The target is a recombinase family protein from Vibrio parahaemolyticus.

Target sequence: MRLGFVLDDGDLAIQLRALDAARCDQIVQGDALDVVKRLSGGDVLVVWRIDKLATDLSRLQRIIKQVHDAGASLELIFERINSRAGGDFNLPALVNLFEKI

Starting minibinder: SVDIDDIMELVDKFTETKEGARRMAKQMRKLKNIKLPGMKDPEELEKIYKEFEKLENQEEIDVEKLKKVIRRYLKYVPENLARLFFSLLRIKQ

Modelled complex:
Amino acid sequence: MRLGFVLDDGDLAIQLRALDAARCDQIVQGDALDVVKRLSGGDVLVVWRIDKLATDLSRLQRIIKQVHDAGASLELIFERINSRAGGDFNLPALVNLFEKI
Amino acid sequence: SVDIDDIMELVDKFTETKEGARRMAKQMRKLKNIKLPGMKDPEELEKIYKEFEKLENQEEIDVEKLKKVIRRYLKYVPENLARLFFSLLRIKQ
């Protein structure tokens, strides 16, 4: 299942257009940590841009970990990134590198 | 390319103030201290990092020059890494 996540903020219109173009099966809003609990193996969490998931890097890392622990992947439309556990693109490591600088 | 216009919109927002522009120059300079996969032409990147250092140290930072140097940087960096870096800055501040 391709599950789209939106943050109801000043960028809502661009988020909805991006998620519609990404062919999401559902689009939801709310607490990202609650939303990721709904993910199963093979699901994709689709988000327009990574800053819509969290307002701090610690919380962001928790969200990414829970997506990967569920056997799901994270698709970031703006960044053009797809991240899953054991994938070639290591999003958690890159977030950690950028956090330290 | 039209695709970098959305990156430069983020840069414009960060650089609306001199403090934001100096912080951006500093963050761009600090990128030299980490190894990112797929970076191209390390000799040109070294020159670019020196330009960021020079901008960071200006008494009155040249914001338009900063934006031009960022556009040069984007030519040598995998697009997804550049996009991730700039979008994460929205979280760090």

All structures and outcomes here are computed predictions, untested by experiment.

Q: The starting binder is our reference, the design to beat. Its Glu79 forms a salt bridge with target Arg80, and its Ile91 touches target Asp51, Thr55, Asp56 and Leu57. What does Glu79→Trp + Ile91→Tyr do?

A: The step is predicted to be neutral. Tyr91 adds target Ala54 and Leu60, hydrogen-bonding to the Ala54 backbone, while Trp79 loses the salt bridge. Gain and loss may cancel.

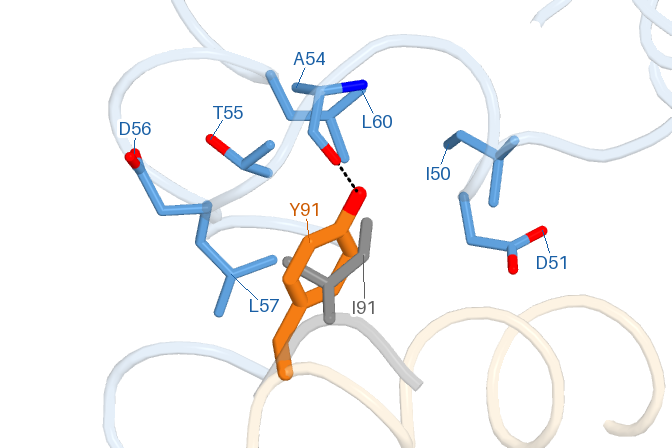
Ile91→Tyr, with the old side chain gray, the new one orange and target residues, including Ala54, Leu57 and Leu60, blue. These views use one predicted model apiece and draw its polar contacts as dashes; a bond that most other predictions lack is treated as absent in the text.

Q: Binder Asp3 also pairs with target Arg80, while binder Lys35 grazes target Leu97. How does Asp3→Ile + Lys35→Leu fare?

A: Predicted affinity falls sharply. Neither new loop residue holds a target contact. Trading a charge pair for unpartnered hydrophobic groups is a plausible cost, though either edit could be responsible.

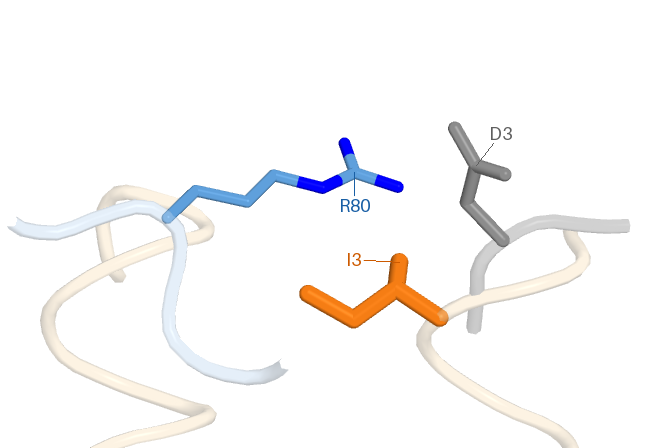
Asp3→Ile beside target Arg80.

Q: In the binder's fifth helix, Arg83 hydrogen-bonds to the backbone of target Phe78, and Leu88 meets target Ile50, Val95 and Phe98. What about Arg83→Tyr + Leu88→Phe?

A: The calculation strongly disfavors it. Phe88 reaches further, to target Leu57 and Leu60, but Tyr83 drops the hydrogen bond and binder Glu79 loses its salt bridge. The rings may disturb how the helix sits.

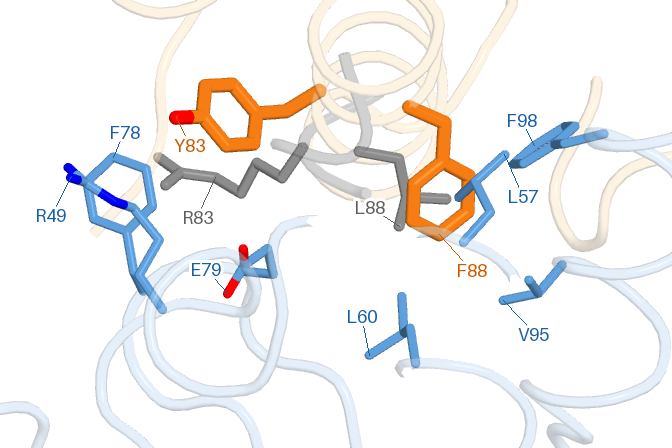
Arg83→Tyr + Leu88→Phe with target Leu57, Leu60, Phe78 and Phe98.

Q: Binder Leu31, in the second helix, touches target Phe98 and Ile101, and binder Ser87 hydrogen-bonds to target Glu79. What follows from Leu31→Ala + Ser87→Thr?

A: Predicted affinity hardly moves. Threonine retains a hydroxyl and the hydrogen bond. Ala31 only brushes target Ile101, suggesting that the leucine's contacts are dispensable here.

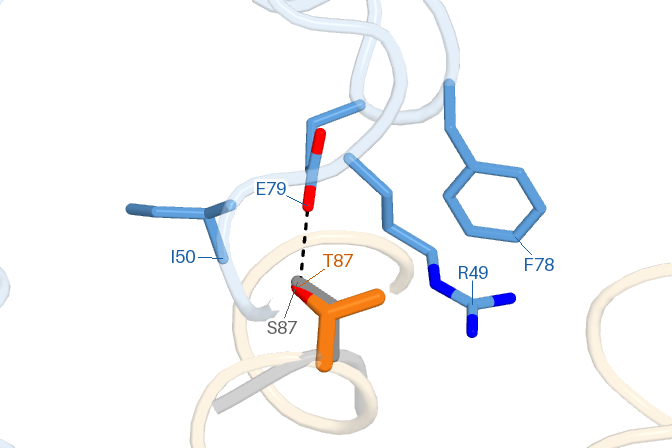
Ser87→Thr near target Arg49, Phe78 and Glu79.

Q: Binder Val77 lies in a loop with no lasting target contact, whereas binder Leu81 rests against target Phe89 and Leu94. How does Val77→Leu + Leu81→Gln compare?

A: It is expected to reduce affinity. Leu77 stays off the target, and Gln81 only skims the two hydrophobic residues, which probably suit a polar amide poorly.

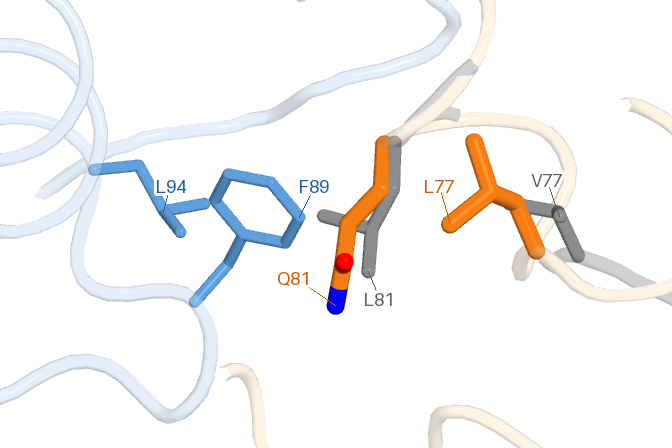
Val77→Leu + Leu81→Gln with target Phe89 and Leu94.

Q: What if Leu81→Met + Arg83→Tyr replaces that same binder leucine, along with the arginine bonded to target Phe78?

A: The calculation shows no preference. Met81 touches target Ile81 and Phe89, while Tyr83 lies against target Arg49, Phe78 and Glu79. Tolerance of tyrosine here points to Phe88 as the earlier problem, unless methionine is compensating.

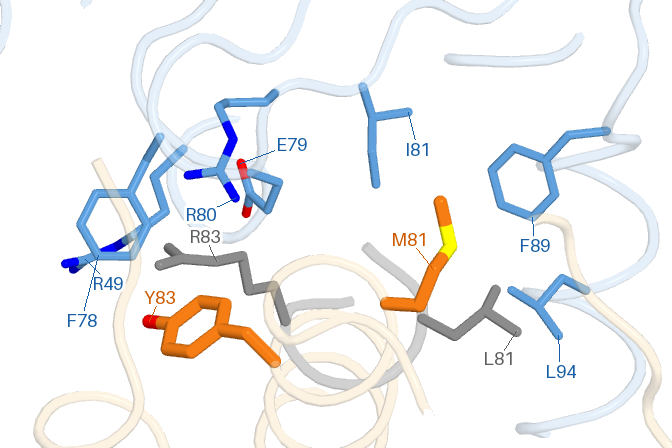
Leu81→Met + Arg83→Tyr with target Arg49, Phe78, Ile81 and Phe89.

Q: Binder Asn57, in the third helix, is off the interface, and binder Ile91 leans on the target around Thr55. What comes of Asn57→Gly + Ile91→Gly?

A: Affinity is expected to stay about level. Gly91 keeps only a faint contact, but the binder shifts, bringing its Phe14 and Met24 against target Ile101. These contacts may offset the loss.

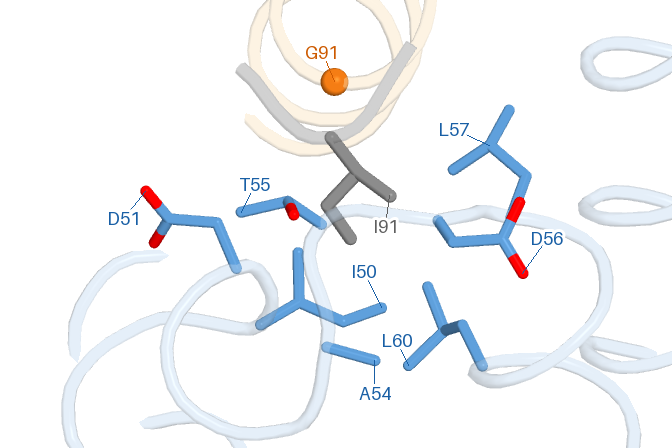
Ile91→Gly near target Asp51, Thr55, Asp56 and Leu57.

Q: In the binder's second helix, Gln27 grazes target Ile101 and Lys30 rests on it. What is the effect of Gln27→Tyr + Lys30→Trp?

A: The pair is predicted to be deleterious. The larger rings find no new partners, and binder Leu31 loses target Phe98, so the bulk may disrupt neighboring packing.

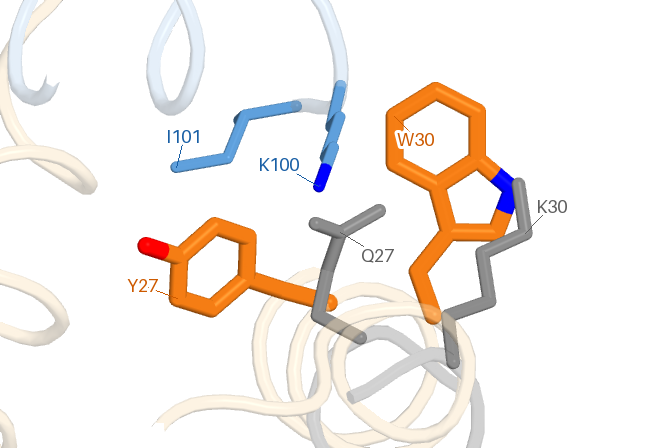
Gln27→Tyr + Lys30→Trp beside target Lys100 and Ile101.

Q: Binder Ile34 touches target Leu97, Phe98 and Ile101. Binder Leu84 nestles among target Ile50, Glu79, Ile81, Leu91, Leu94 and Phe98. Where does Ile34→Phe + Leu84→Gln lead?

A: To a large fall in predicted affinity. Both positions lose target Phe98, and Gln84 also loses target Ile50 and Leu91. A polar group in this mostly hydrophobic pocket is the likely cause, though Phe34 may contribute.

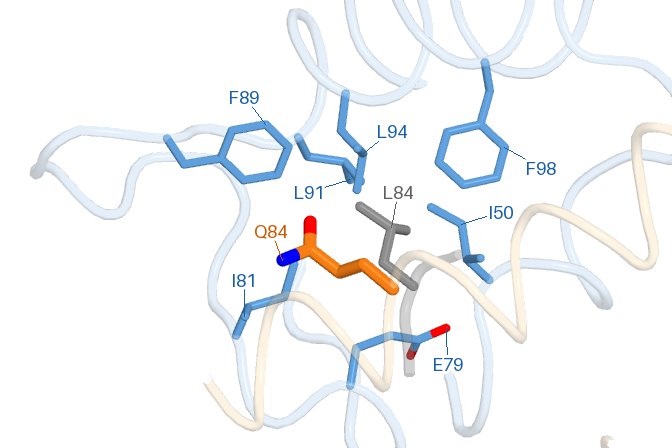
Leu84→Gln among target Ile50, Ile81, Leu91, Leu94 and Phe98.

Q: Neither Tyr76, in the binder's fourth helix, nor its terminal Gln93 holds a target contact. What does Tyr76→Leu + Gln93→Leu do?

A: Predicted affinity rises, and this design replaces the start as the reference. Neither leucine engages the target, so the contacts do not explain the gain.

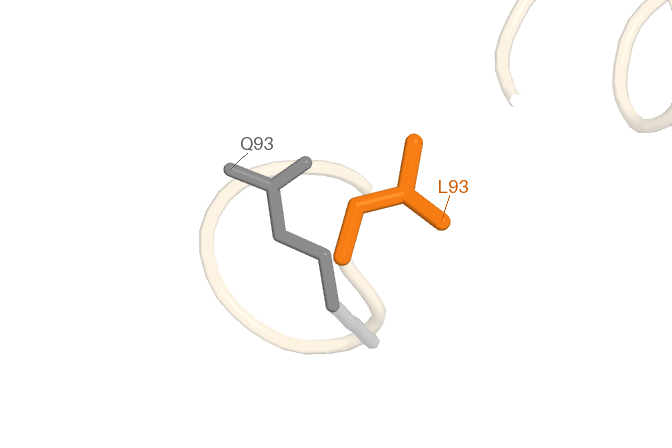
Gln93→Leu, with no target residue close enough to draw.

Q: Binder Lys13, in the first helix, has no target partner, while binder Leu88 sits against target Ile50, Val95 and Phe98. How does Lys13→Asn + Leu88→Lys turn out?

A: It is predicted to be strongly deleterious. Lys88 leaves target Ile50 and Val95 and hydrogen-bonds to the backbone of target Phe98 and Ile101. Those bonds apparently cannot replace leucine's hydrophobic fit.

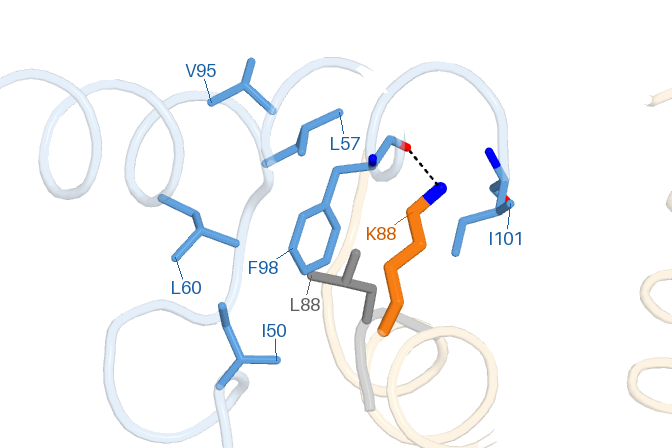
Leu88→Lys with target Ile50, Val95, Phe98 and Ile101.

Q: Binder loop residue Leu36 touches target Phe98, and binder Glu79 pairs with target Arg80. What happens with Leu36→Ile + Glu79→Gln?

A: The calculation disfavors this step. Ile36 loses its hold on the target, and uncharged Gln79 only brushes Arg80. Either the altered branching or the missing charge could matter, although the first step tolerates losing this salt bridge.

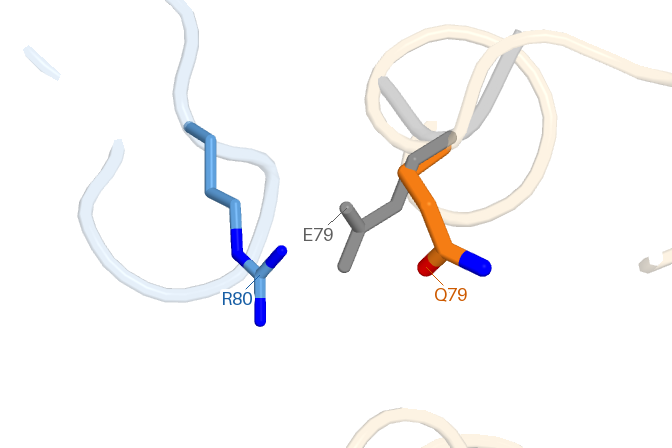
Glu79→Gln beside target Arg80.

Q: Binder Lys30 contacts target Ile101, and binder Leu84 fills the hydrophobic pocket. What about Lys30→Tyr + Leu84→Lys?

A: This is expected to reduce affinity greatly. Tyr30 merely grazes target Leu97. Lys84 bonds to the backbone of target Glu79 but loses target Ile50, Leu91 and Phe98, just as glutamine does. The pocket again seems to need a nonpolar occupant.

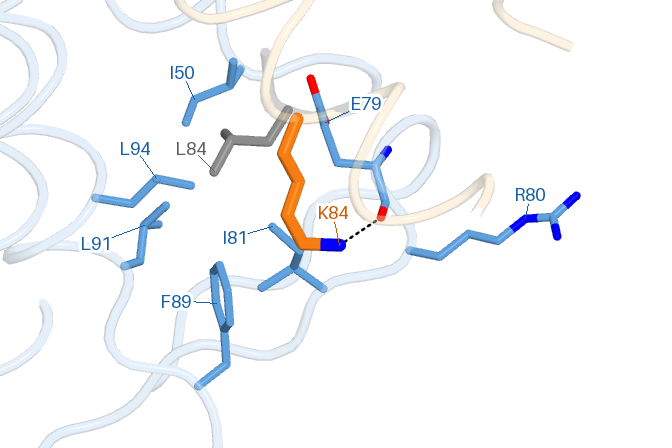
Leu84→Lys among target Ile50, Glu79, Ile81 and Leu94.

Q: Binder Lys75, in the fourth helix, is off the interface, and binder Leu81 meets target Phe89 and Leu94. How does Lys75→Ser + Leu81→Ile fare?

A: The calculation favors it, and it becomes the reference. Ser75 stays off the target, and binder Ile81 keeps only Phe89. Elsewhere, binder Val2 replaces Asp6 and Leu10 against target Phe78, and binder Phe14 and Arg23 replace Lys30 against target Ile101. This resettling may explain the gain, but neither edit can be credited alone.

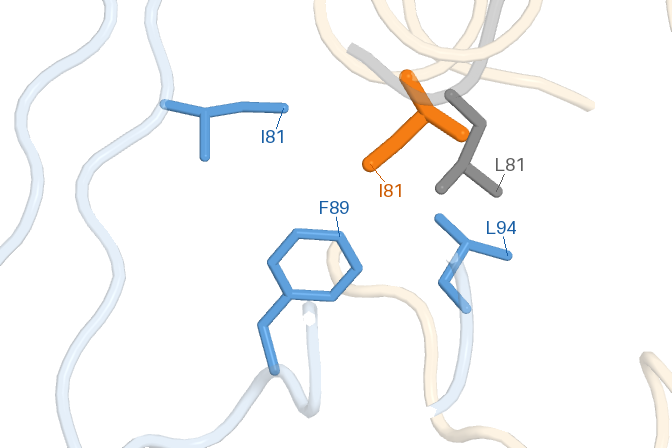
Leu81→Ile with target Ile81, Phe89 and Leu94.

Q: In this reference, binder Ser87 hydrogen-bonds to target Glu79, and binder Lys92 touches target Leu57 and bonds to the backbone of target Glu99. What does Ser87→Gln + Lys92→Asn change?

A: Very little in predicted affinity, so the reference stays. Gln87 trades the hydrogen bond for contact with target Arg49 and Ile50, and Asn92 bonds to the backbone of target Phe98 instead. The exchanges appear roughly even.

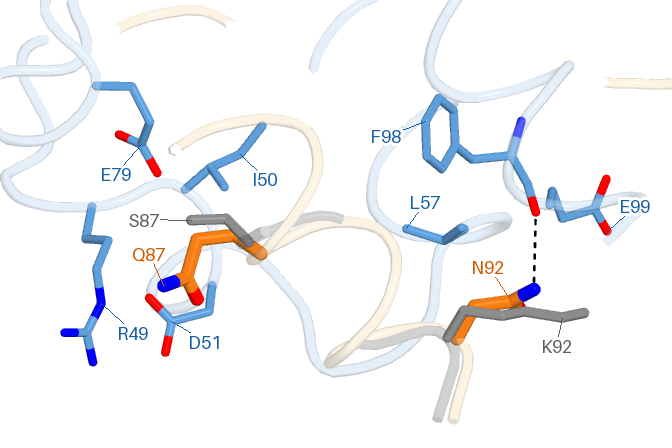
Ser87→Gln + Lys92→Asn with target Arg49, Ile50, Glu79, Phe98 and Glu99.

Q: Binder Leu36 now rests on target Phe89, while binder Asn80 bonds to the backbone of target Arg80 and touches target Ile81. What results from Leu36→Val + Asn80→Thr?

A: Predicted affinity drops steeply. The shorter Val36 only skims target Leu94, and Thr80 still touches Arg80 but loses the hydrogen bond and the Ile81 contact. Lost reach at either position may be to blame.

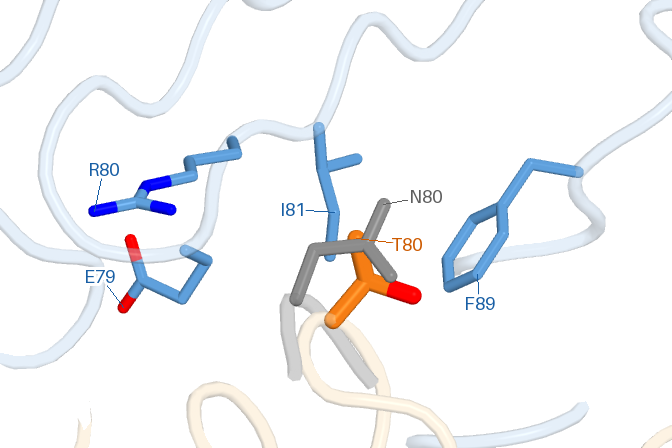
Asn80→Thr near target Arg80 and Ile81.

The best design overall carries Lys75→Ser + Tyr76→Leu + Leu81→Ile + Gln93→Leu. Its interface is confidently modelled, and it is predicted to bind better than the start.

Final sequence: SVDIDDIMELVDKFTETKEGARRMAKQMRKLKNIKLPGMKDPEELEKIYKEFEKLENQEEIDVEKLKKVIRRYLSLVPENIARLFFSLLRIKL

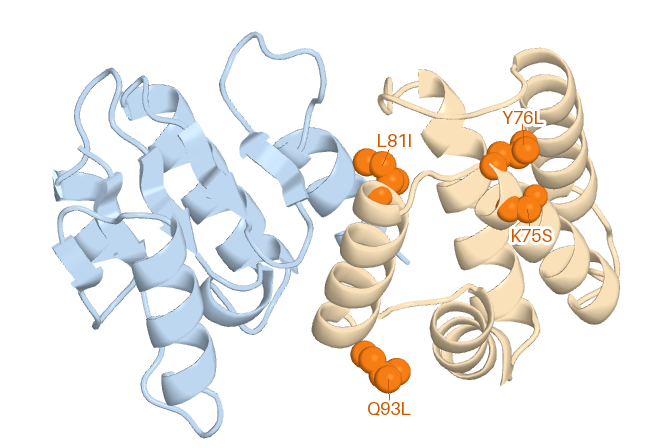
The final complex, with the target pale blue, the binder pale orange and side chains that differ from the start as orange spheres.

The predictions favor a binder whose fifth helix lays aliphatic side chains on the target's hydrophobic surface, though paired edits make each preference an inference. Binder Leu84 and Leu88 appear central, together covering target Ile81, Phe89, Leu91, Leu94, Val95 and Phe98. Binder position 81 accepts leucine, methionine or isoleucine against target Phe89, and Leu36 is best kept.

Around that core, the favored binder keeps polar partners for the target's Phe78 to Arg80 stretch: Asn80 and Arg83 for backbone hydrogen bonds, and Glu79 for a salt bridge, although the latter two can be replaced in some pairings. Binder positions 31, 87, 91 and 92 look more forgiving. The calculations argue against polar or charged residues at binder positions 81, 84 and 88, extra aromatic bulk at 27, 30 and 88, and making the charged loop positions 3 and 35 both hydrophobic.